Designing a minibinder against an EF-hand domain-containing protein from Chloroflexota

Target sequence: MRNKQDFLELNVVPEGREAWLSYEDYRALERLFEAVDVPGSGKLDLTYLALYDFLVRVAGLTLPRDKAAIHFNAFTLLRRGYKIEEITEREYRELLRLMDGLEQPHKTDLELHDTGRHRDLYNYLTKTMGLPVQAGRGPAWYRAQALIEKHPQQ

Starting binder sequence: LSDKVIEDLRELRRKVRNVIRNAETFIDVLIEQVRELRELEDEDDEYYEDIRRELKKTFGQFKKFLILAKEELTDLVDEIYEEAFG

This is the structural model for those sequences.
Amino acid sequence: MRNKQDFLELNVVPEGREAWLSYEDYRALERLFEAVDVPGSGKLDLTYLALYDFLVRVAGLTLPRDKAAIHFNAFTLLRRGYKIEEITEREYRELLRLMDGLEQPHKTDLELHDTGRHRDLYNYLTKTMGLPVQAGRGPAWYRAQALIEKHPQQ
Amino acid sequence: LSDKVIEDLRELRRKVRNVIRNAETFIDVLIEQVRELRELEDEDDEYYEDIRRELKKTFGQFKKFLILAKEELTDLVDEIYEEAFG
């Protein structure tokens, strides 16, 4: 996805782009996004200009200078998470164990049986690995999947 | 009345469609979070409180998005009106 029109139609940073933020940059985006969280602030336009500049120059996005579009893209990028260069072999094997037979969160409405397993996965990611992952089975599951897929096999 | 006014109205329509799609994404996230809270029985669970906090944040972000989208669309309508009648 290379042009602004295609990006907007997907509403998510396209796969295969280097849109994953470093941990430091992810934390910076969090702070900027929290700053636009104050309705009626006299600084609203300044905070959206700062957020726009970050999304374009640091995250590498192409988007219009439209406050609603800026807000939406920051929201979705934060749900995606940040790039982890490597995980340890121990972390990889534990993620494989935690994910074994765990169904995708949005794939079926019948999945009430896995709540404890999604919690265990979330807790491993956030508490043991120290990753800033949003609470909920979606962010945790897709984060773990991405880490497993990118792990080099030797 | 110029072809530019028509072009700008078509752009407005495209922006409205994008606003609706983005709003639907916010709603899908809210539904996911509410469903997970319903499946958790222990409200004293740390995971339950984490999801509840994220749900409150998502509502706040969705409300902010709607306020911004209304402002942007209204400004565009005013601009097209001035183009047509100014």
């Amino acid at each position: 996805m290379r042009n602004k029109q295609d990006f907007l139609e997907l509403n998510v940073v396209p796969e295969g782009r280097e849109a994953w933020l470093s941990y430091e940059d992810y934390r910076a985006l969090e702070r900027l996004f929290e700053a636009v969280d104050v309705p009626g602030s006299g600084k609203l336009d300044l905070t959206y200009l700062a957020l726009y500049d970050f999304l374009v120059r640091v995250a590498g996005l192409t988007l219009p200078r439209d406050k609603a579009a800026i807000h939406f893209n920051a929201f979705t990028l934060l749900r995606r998470g940040y790039k982890i260069e490597e995980i340890t072999e121990r972390e990889y094997r534990e993620l494989l164990r935690l994910m074994d037979g765990l169904e995708q969160p949005h794939k079926t409405d019948l999945e009430l049986h896995d709540t404890g397993r999604h919690r265990d996965l979330y807790n491993y990611l956030t508490k043991t690995m120290g990753l800033p992952v949003q609470a909920g089975r979606g962010p945790a599951w897709y984060r773990a999947q991405a880490l497993i897929e990118k792990h080099p096999q030797q | 009345l110029s072809d530019k006014v028509i072009e700008d109205l078509r752009e407005l329509r495209r922006k409205v469609r994008n606003v609706i799609r983005n709003a639907e994404t916010f709603i899908d996230v809210l539904i996911e979070q509410v469903r997970e809270l319903r499946e958790l029985e222990d409200e004293d669970d740390e995971y339950y409180e984490d999801i509840r906090r994220e749900l409150k944040k998502t509502f706040g972000q969705f409300k902010k998005f709607l306020i911004l989208a209304k402002e942007e669309l209204t400004d565009l309508v005013d601009e097209i009106y001035e183009e047509a009648f100014g």

All structures and effects described here come from computation, and none was measured by experiment.

What happens when the binder takes K15L+K64H? Predicted affinity falls sharply. In the starting design, K15 on the first helix forms a salt bridge with target D66, and K64 on the second lies against target V38 and H71. Leucine cannot form that bridge, but the variant has no reliable modelled placement, so its contacts cannot be read. The starting sequence remains the working design.

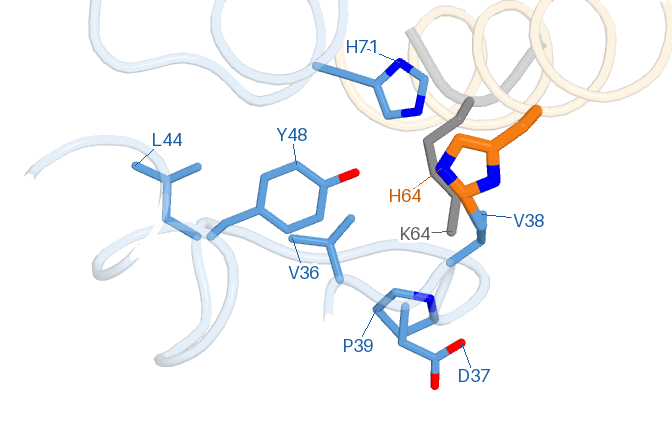
K64H near target D37, V38 and H71, with the old side chain gray, the new one orange and target residues blue. The close-ups each come from a single predicted structure, whose polar contacts are dashed; the text counts only contacts that most of the models share.

How does R35H+E36Q+K64G fare? It is a poorer predicted binder. On the first helix, binder R35 and E36 give up their salt bridges with target D109 and R137. H35 only grazes target E111, and Q36 rests against target G136. Glycine at 64 leaves just faint contact with target P39 and H71. The lost charge pairs may matter, though glycine also tends to destabilize helices.

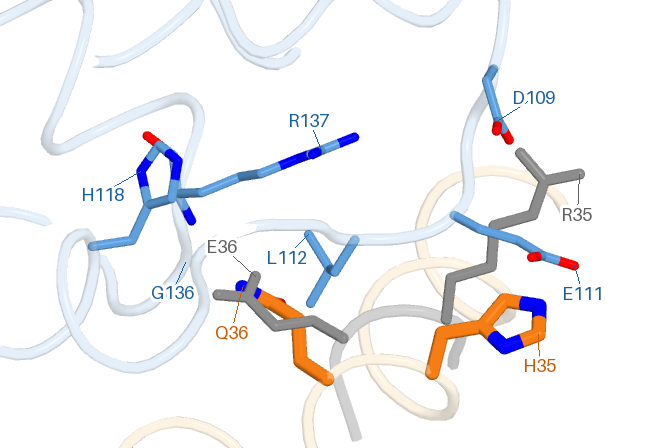
R35H and E36Q near target D109, E111, G136 and R137.

What about E36Y+L40N? This pair is predicted to be strongly deleterious. It removes the binder acid that pairs with target R137 and makes polar the loop leucine that sits against target T115. Either could be responsible, and the modelled complex is too uncertain to show what the new side chains do.

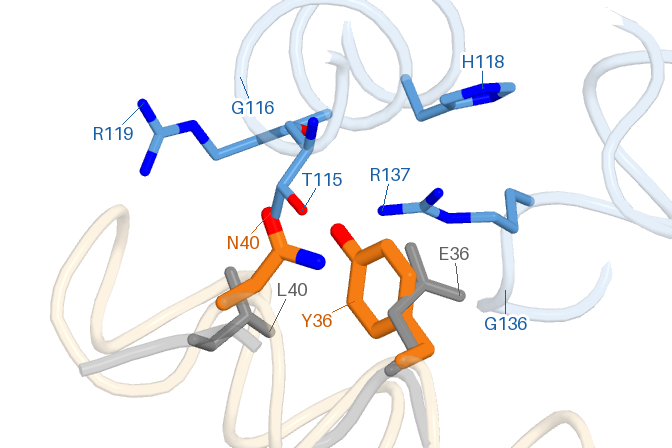
E36Y and L40N near target T115, R119 and R137, with the variant laid onto the earlier design's pose.

Where does E39W+K64Q+L68F lead? Predicted affinity is lower. Binder W39 keeps contact with target L112 but lacks the glutamate's hydrogen bond to T115 and salt bridge with R137. On the second helix, Q64 retains target H71 but loses V38, while F68 keeps target Y48, K67 and A68 but loses H71. The larger rings reach no new partners, and the working design stands.

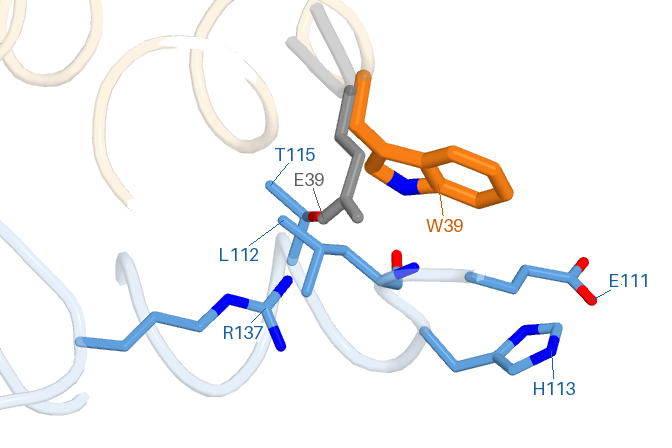
E39W near target L112, T115 and R137.

What does E72D do on its own? It is predicted to boost binding. Binder E72, on the second helix, hydrogen bonds to the backbone of target K67. Aspartate, one carbon shorter, bonds to the backbone of both K67 and A68, and neighboring binder E71 gains a salt bridge with target K67. The acid stays close to the like charge of target D66, so the gain probably reflects a better fit to the backbone more than relief from repulsion. E72D enters the working design.

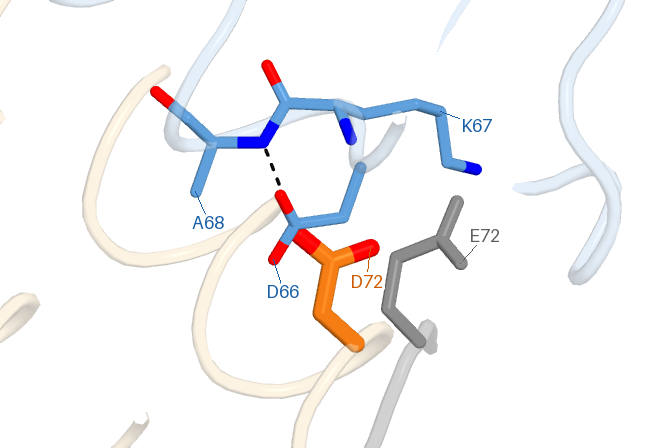
E72D beside target D66, K67 and A68.

How does the working design respond to Y47L+D50E? Its predicted affinity falls. Early in the second helix, binder Y47 lies against target R119 and Y122, and D50 hydrogen bonds to Y122. L47 finds no consistent partner, E50 meets target T108 instead, and the binder shifts. The ring and the short acid may together hold this end in place.

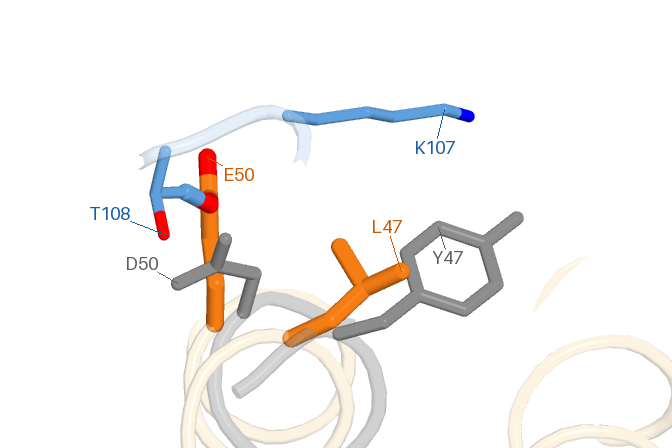
Y47L and D50E near target K107 and T108, with the old binder laid onto the new pose.

What is the effect of K15R+E39G? It is predicted to be neutral. Binder R15 preserves the salt bridge with target D66, as suits another long, positive side chain. G39 gives up contact with target L112 and only brushes T115, while binder R35 gains a hydrogen bond to the backbone of target K107. The side chain at 39 seems dispensable here, unless the changes offset each other. Neither substitution is kept.

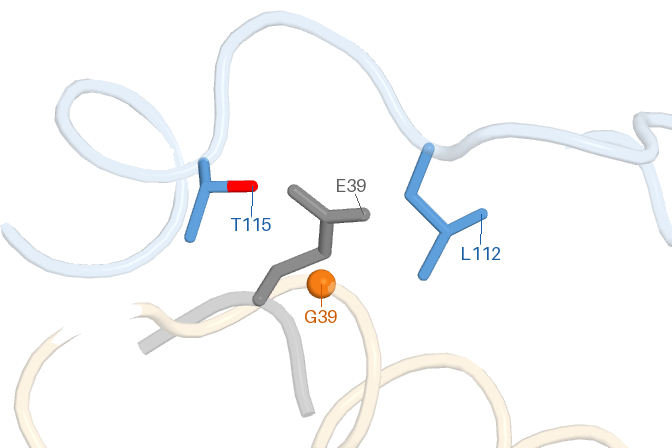
E39G near target L112 and T115.

What comes of T25N+R35E+T58I? Predicted affinity rises. Binder N25 keeps the threonine's contact with target F72, and its amide adds a hydrogen bond to the backbone of target L10. E35 loses the arginine's contacts with the target's L110 backbone and L112, and I58 only skims target F75 and R79. Elsewhere, binder Q33 gains a bond to the backbone of target A135 and E54 pairs with target R79, although E36 and Q61 each lose a backbone bond. The new polar contacts offer a plausible explanation, but no single substitution can be credited. All three are carried forward.

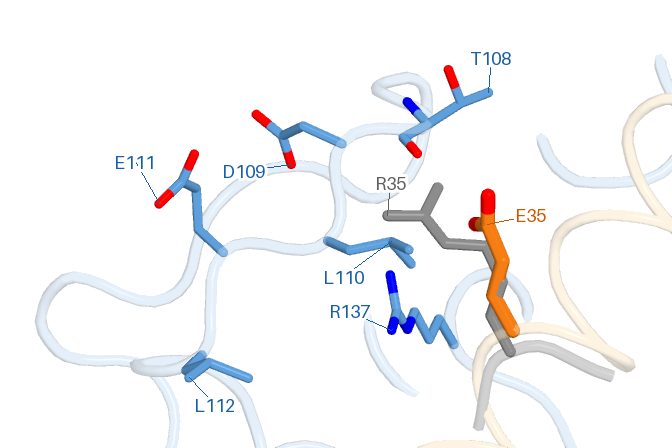
R35E near target T108, D109, L110, L112 and R137.

How does L40V alone compare? It is predicted to diminish binding. Binder L40, in the loop between the helices, now makes only light contact with target R119, and the shorter valine has no lasting contact at all. The bonds from binder E39 to target T115 and from E54 to target R79 also disappear. So light a contact hardly explains the result; leucine may also help shape the loop.

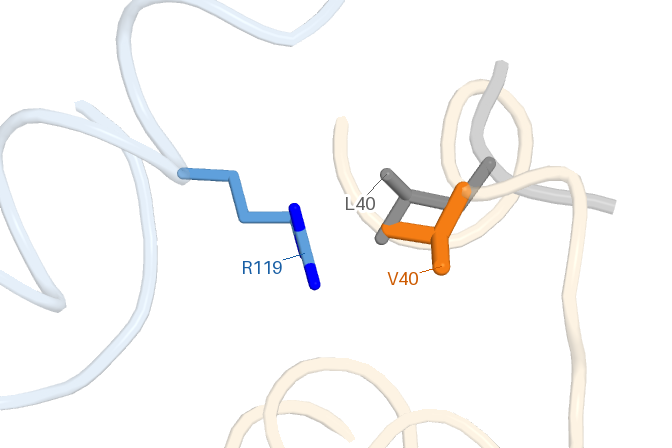
L40V near target R119.

What if the second helix takes D50E+I58V+K64E? The variant is a far poorer predicted binder. Binder K64 has been forming a salt bridge with target D37 and a hydrogen bond to the V36 backbone. Glutamate loses both and brings a negative charge toward an acidic site. Binder E50 trades target Y122 for A135, V58 rests against target F75, and the binder shifts, as in the earlier variant containing D50E. The charge reversal and the lengthened acid are both plausible causes.

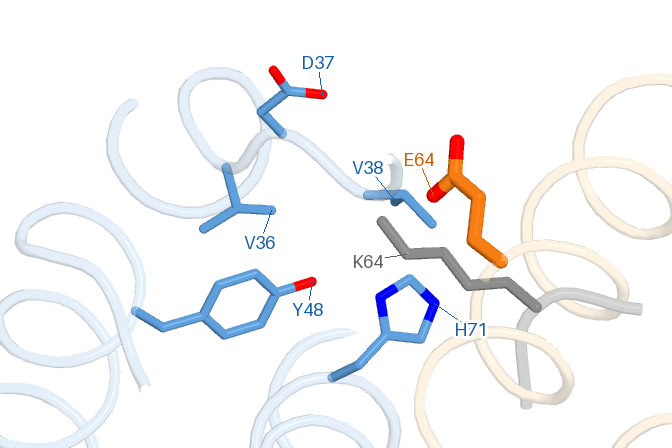
K64E near target V36, D37, V38 and H71.

And L68A by itself? Predicted affinity is lower. Binder L68, on the second helix, nestles among target Y48, K67, A68 and H71, whereas alanine reaches only K67. Several polar contacts elsewhere also go, including binder E54 with target R79. A methyl group is probably too small to fill this site, so leucine stays.

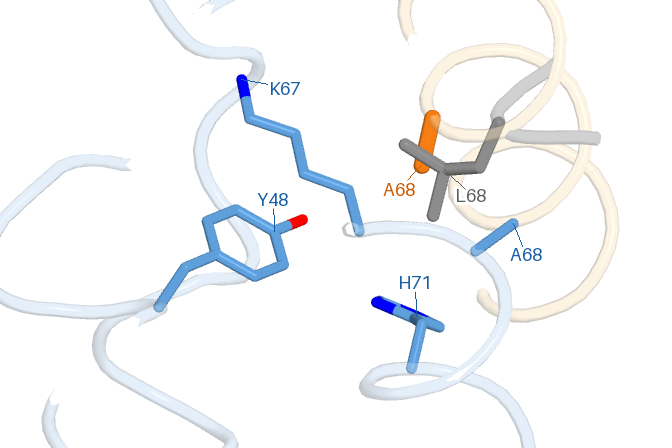
L68A among target Y48, K67, A68 and H71.

How does K15H+Q61N turn out? It is predicted to be beneficial. Binder H15 replaces the salt bridge to target D66 with a hydrogen bond and close packing. The shorter N61 keeps the hydrogen bond to target H71 and contact with F75, but lets go of F33 and D37. Binder N18 and K57 gain contacts with target F7 and F75, respectively, while E39 loses its polar bonds. The more compact side chains may seat the helices better, though their contributions cannot be separated. Both join the working design.

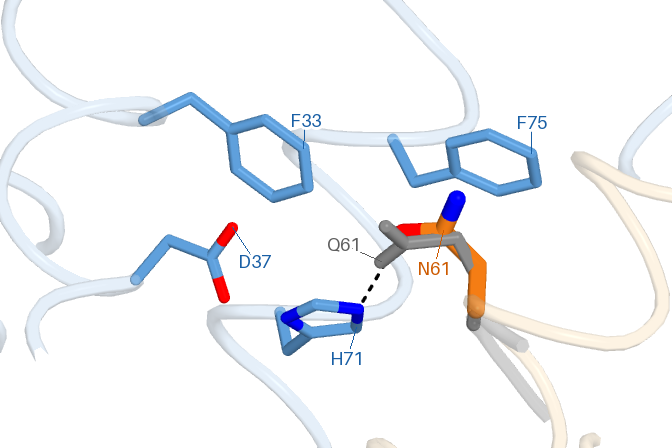
Q61N near target F33, D37, H71 and F75.

What does Y47R+E71H bring? Predicted affinity drops steeply. Binder Y47 rests against target R119, Y122 and G136, whereas arginine settles on no partner, perhaps because it lacks the ring and shares the charge of R119. Binder H71 meets target S41 in place of the glutamate's salt bridge with K67. Both ends of the second helix thus lose established contacts.

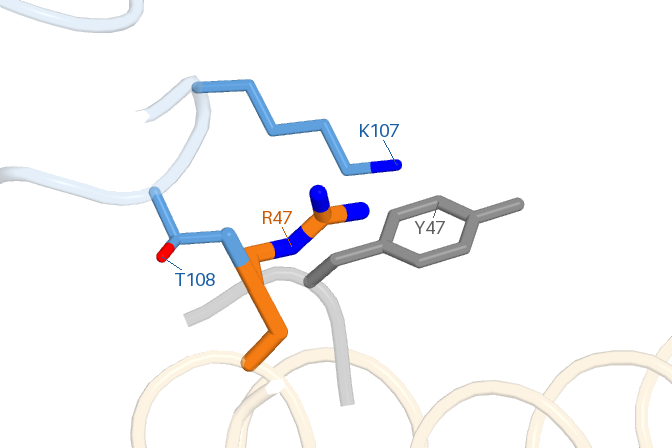
Y47R near target K107 and T108, with the old binder laid onto the new pose.

How about E36L+K64S+D72H? The combination is predicted to be deleterious. Binder L36 lies against target L112, G136 and R137 but cannot form a salt bridge. S64 keeps target H71 and loses the bridge to D37. H72 still touches target D66 but makes no bonds to the K67 and A68 backbone, and binder H15 loses its hold on D66. Mere contact seems a poor replacement for these polar interactions.

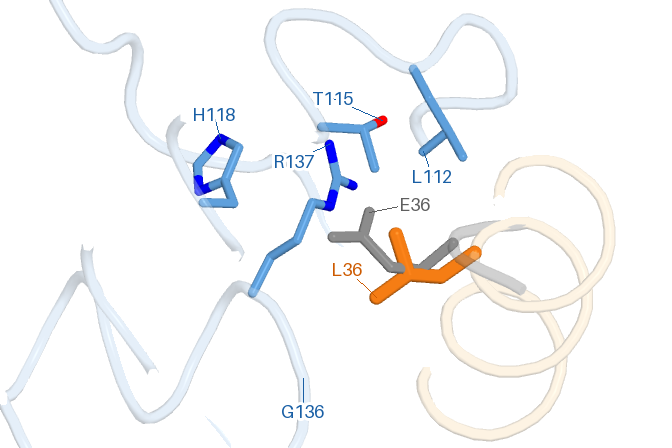
E36L near target L112, T115, G136 and R137.

What follows from V29N+F65Y? This variant is predicted to diminish binding greatly. Binder V29, on the first helix, lies against target L10, while the polar asparagine only grazes target R79. Y65, on the second, touches target A68 and F72 just as phenylalanine did. Binder F26 also loses target L10, and N18 loses target F7. Adding polar groups to a hydrophobic patch may be the cost, though the contacts at 65 show no clear penalty.

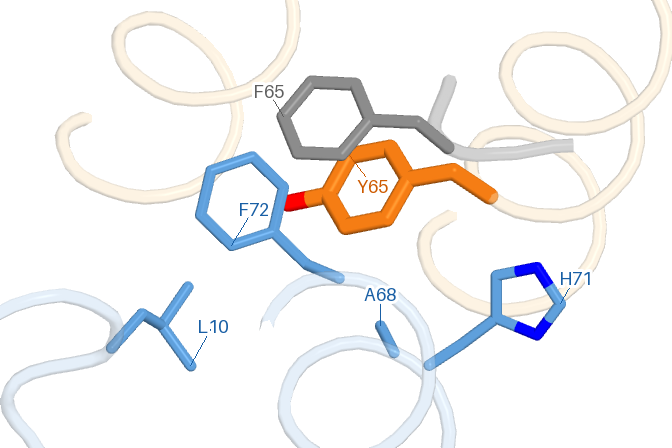
F65Y near target L10, A68, H71 and F72.

Where does F26V+D72E leave the design? Predicted affinity is much lower. Binder F26, on the first helix, spans target L10, F72 and F75, and the smaller valine no longer reaches F75. Binder E72 stays near target D66 but loses the backbone bonds to K67 and A68, and K64 loses its bridge to target D37. This agrees with the earlier preference for aspartate at 72, and the missing ring probably adds to the loss.

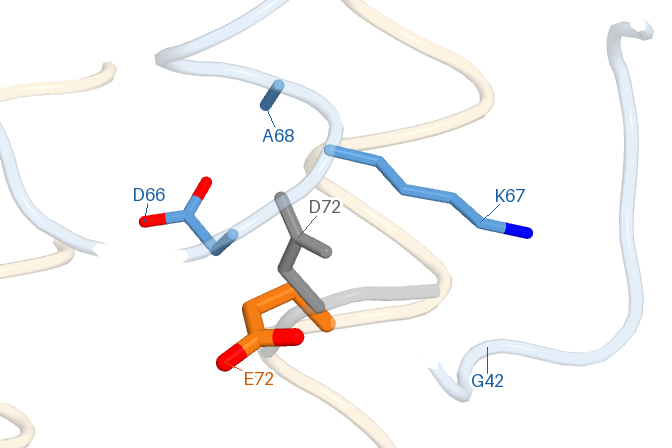
D72E near target D66, K67 and A68.

What happens with E54M+E71V? Predicted affinity is about unchanged. Binder M54 gives up the salt bridge with target R79, but its flexible side chain lies along R79, Q134 and A135. V71 loses the bridge with target K67 and finds no stable replacement, and binder K64 loses its bridge to target D37. Either these bridges contribute little or methionine's packing compensates. The working design stays as it is.

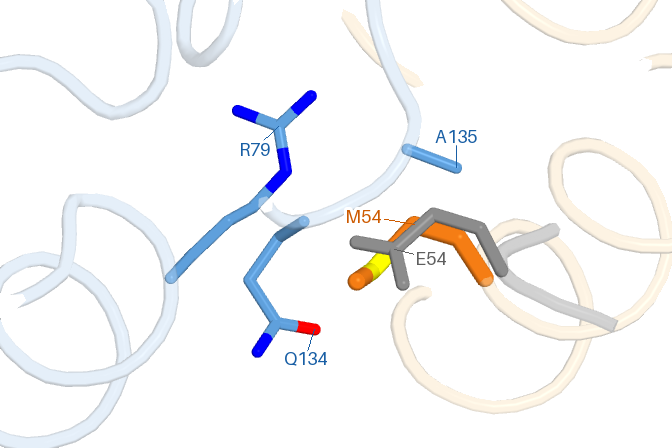
E54M beside target R79, Q134 and A135.

How does N22I+Y47R+E71W compare? It is a much poorer predicted binder, and it sits differently on the target. Binder position 22, on the first helix, moves from target F72 to F33 and F75. W71 lies against target K4 and F7, without the bridge to K67, and R47 again has no consistent partner. Since the variant with E71V loses that bridge at no net cost, Y47R is a likely contributor, although it is never tested alone.

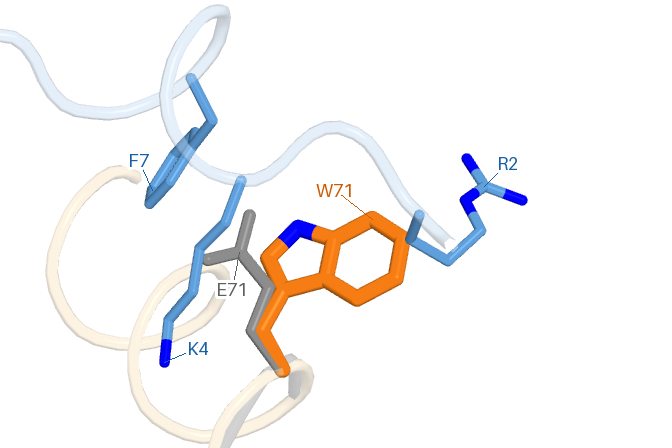
E71W near target R2, K4 and F7, with the old binder laid onto the new pose.

The best design overall carries K15H+T25N+R35E+T58I+Q61N+E72D. Its predicted affinity is far higher than that of the starting design, and its interface is modelled with confidence.

Final binder sequence: LSDKVIEDLRELRRHVRNVIRNAENFIDVLIEQVEELRELEDEDDEYYEDIRRELKKIFGNFKKFLILAKEDLTDLVDEIYEEAFG

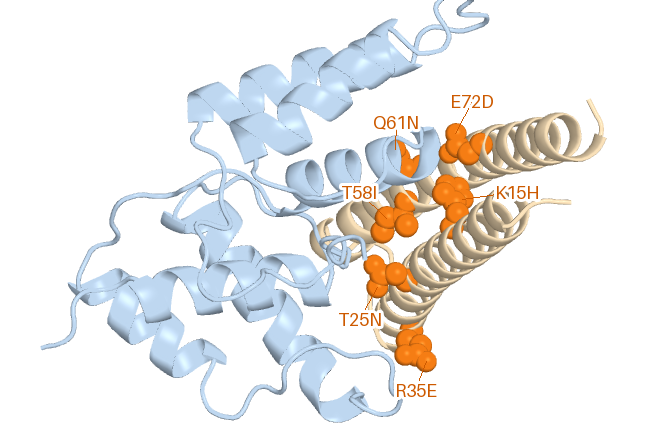
The final complex, with the target pale blue, the binder pale orange and side chains that differ from the start as orange spheres.

For this target, the predictions favor a hydrophobic center, with binder F26, V29 and F65 covering the patch of target L10, A68, F72 and F75, and L68 filling the site by target Y48 and H71. At one end, they favor a short acid at binder 72 that bonds to the backbone of target K67 and A68. At the other, they favor leucine at 40, with Y47 and D50 against target Y122. Around these, they favor an acid at 36 for target R137, lysine at 64 near target D37, and compact hydrogen bonders at 15, 25 and 61 for target D66, the L10 backbone and H71. Binder positions 39, 54 and 71 appear more tolerant.

The predictions disfavor shrinking the hydrophobic side chains at 26, 40 or 68, making the central patch more polar, replacing the ring at 47, lengthening the acids at 50 or 72, and removing the charges at 36 or 64. The evidence is most direct for positions 40, 68 and 72, each changed alone; the rest is inferred from substitutions made together.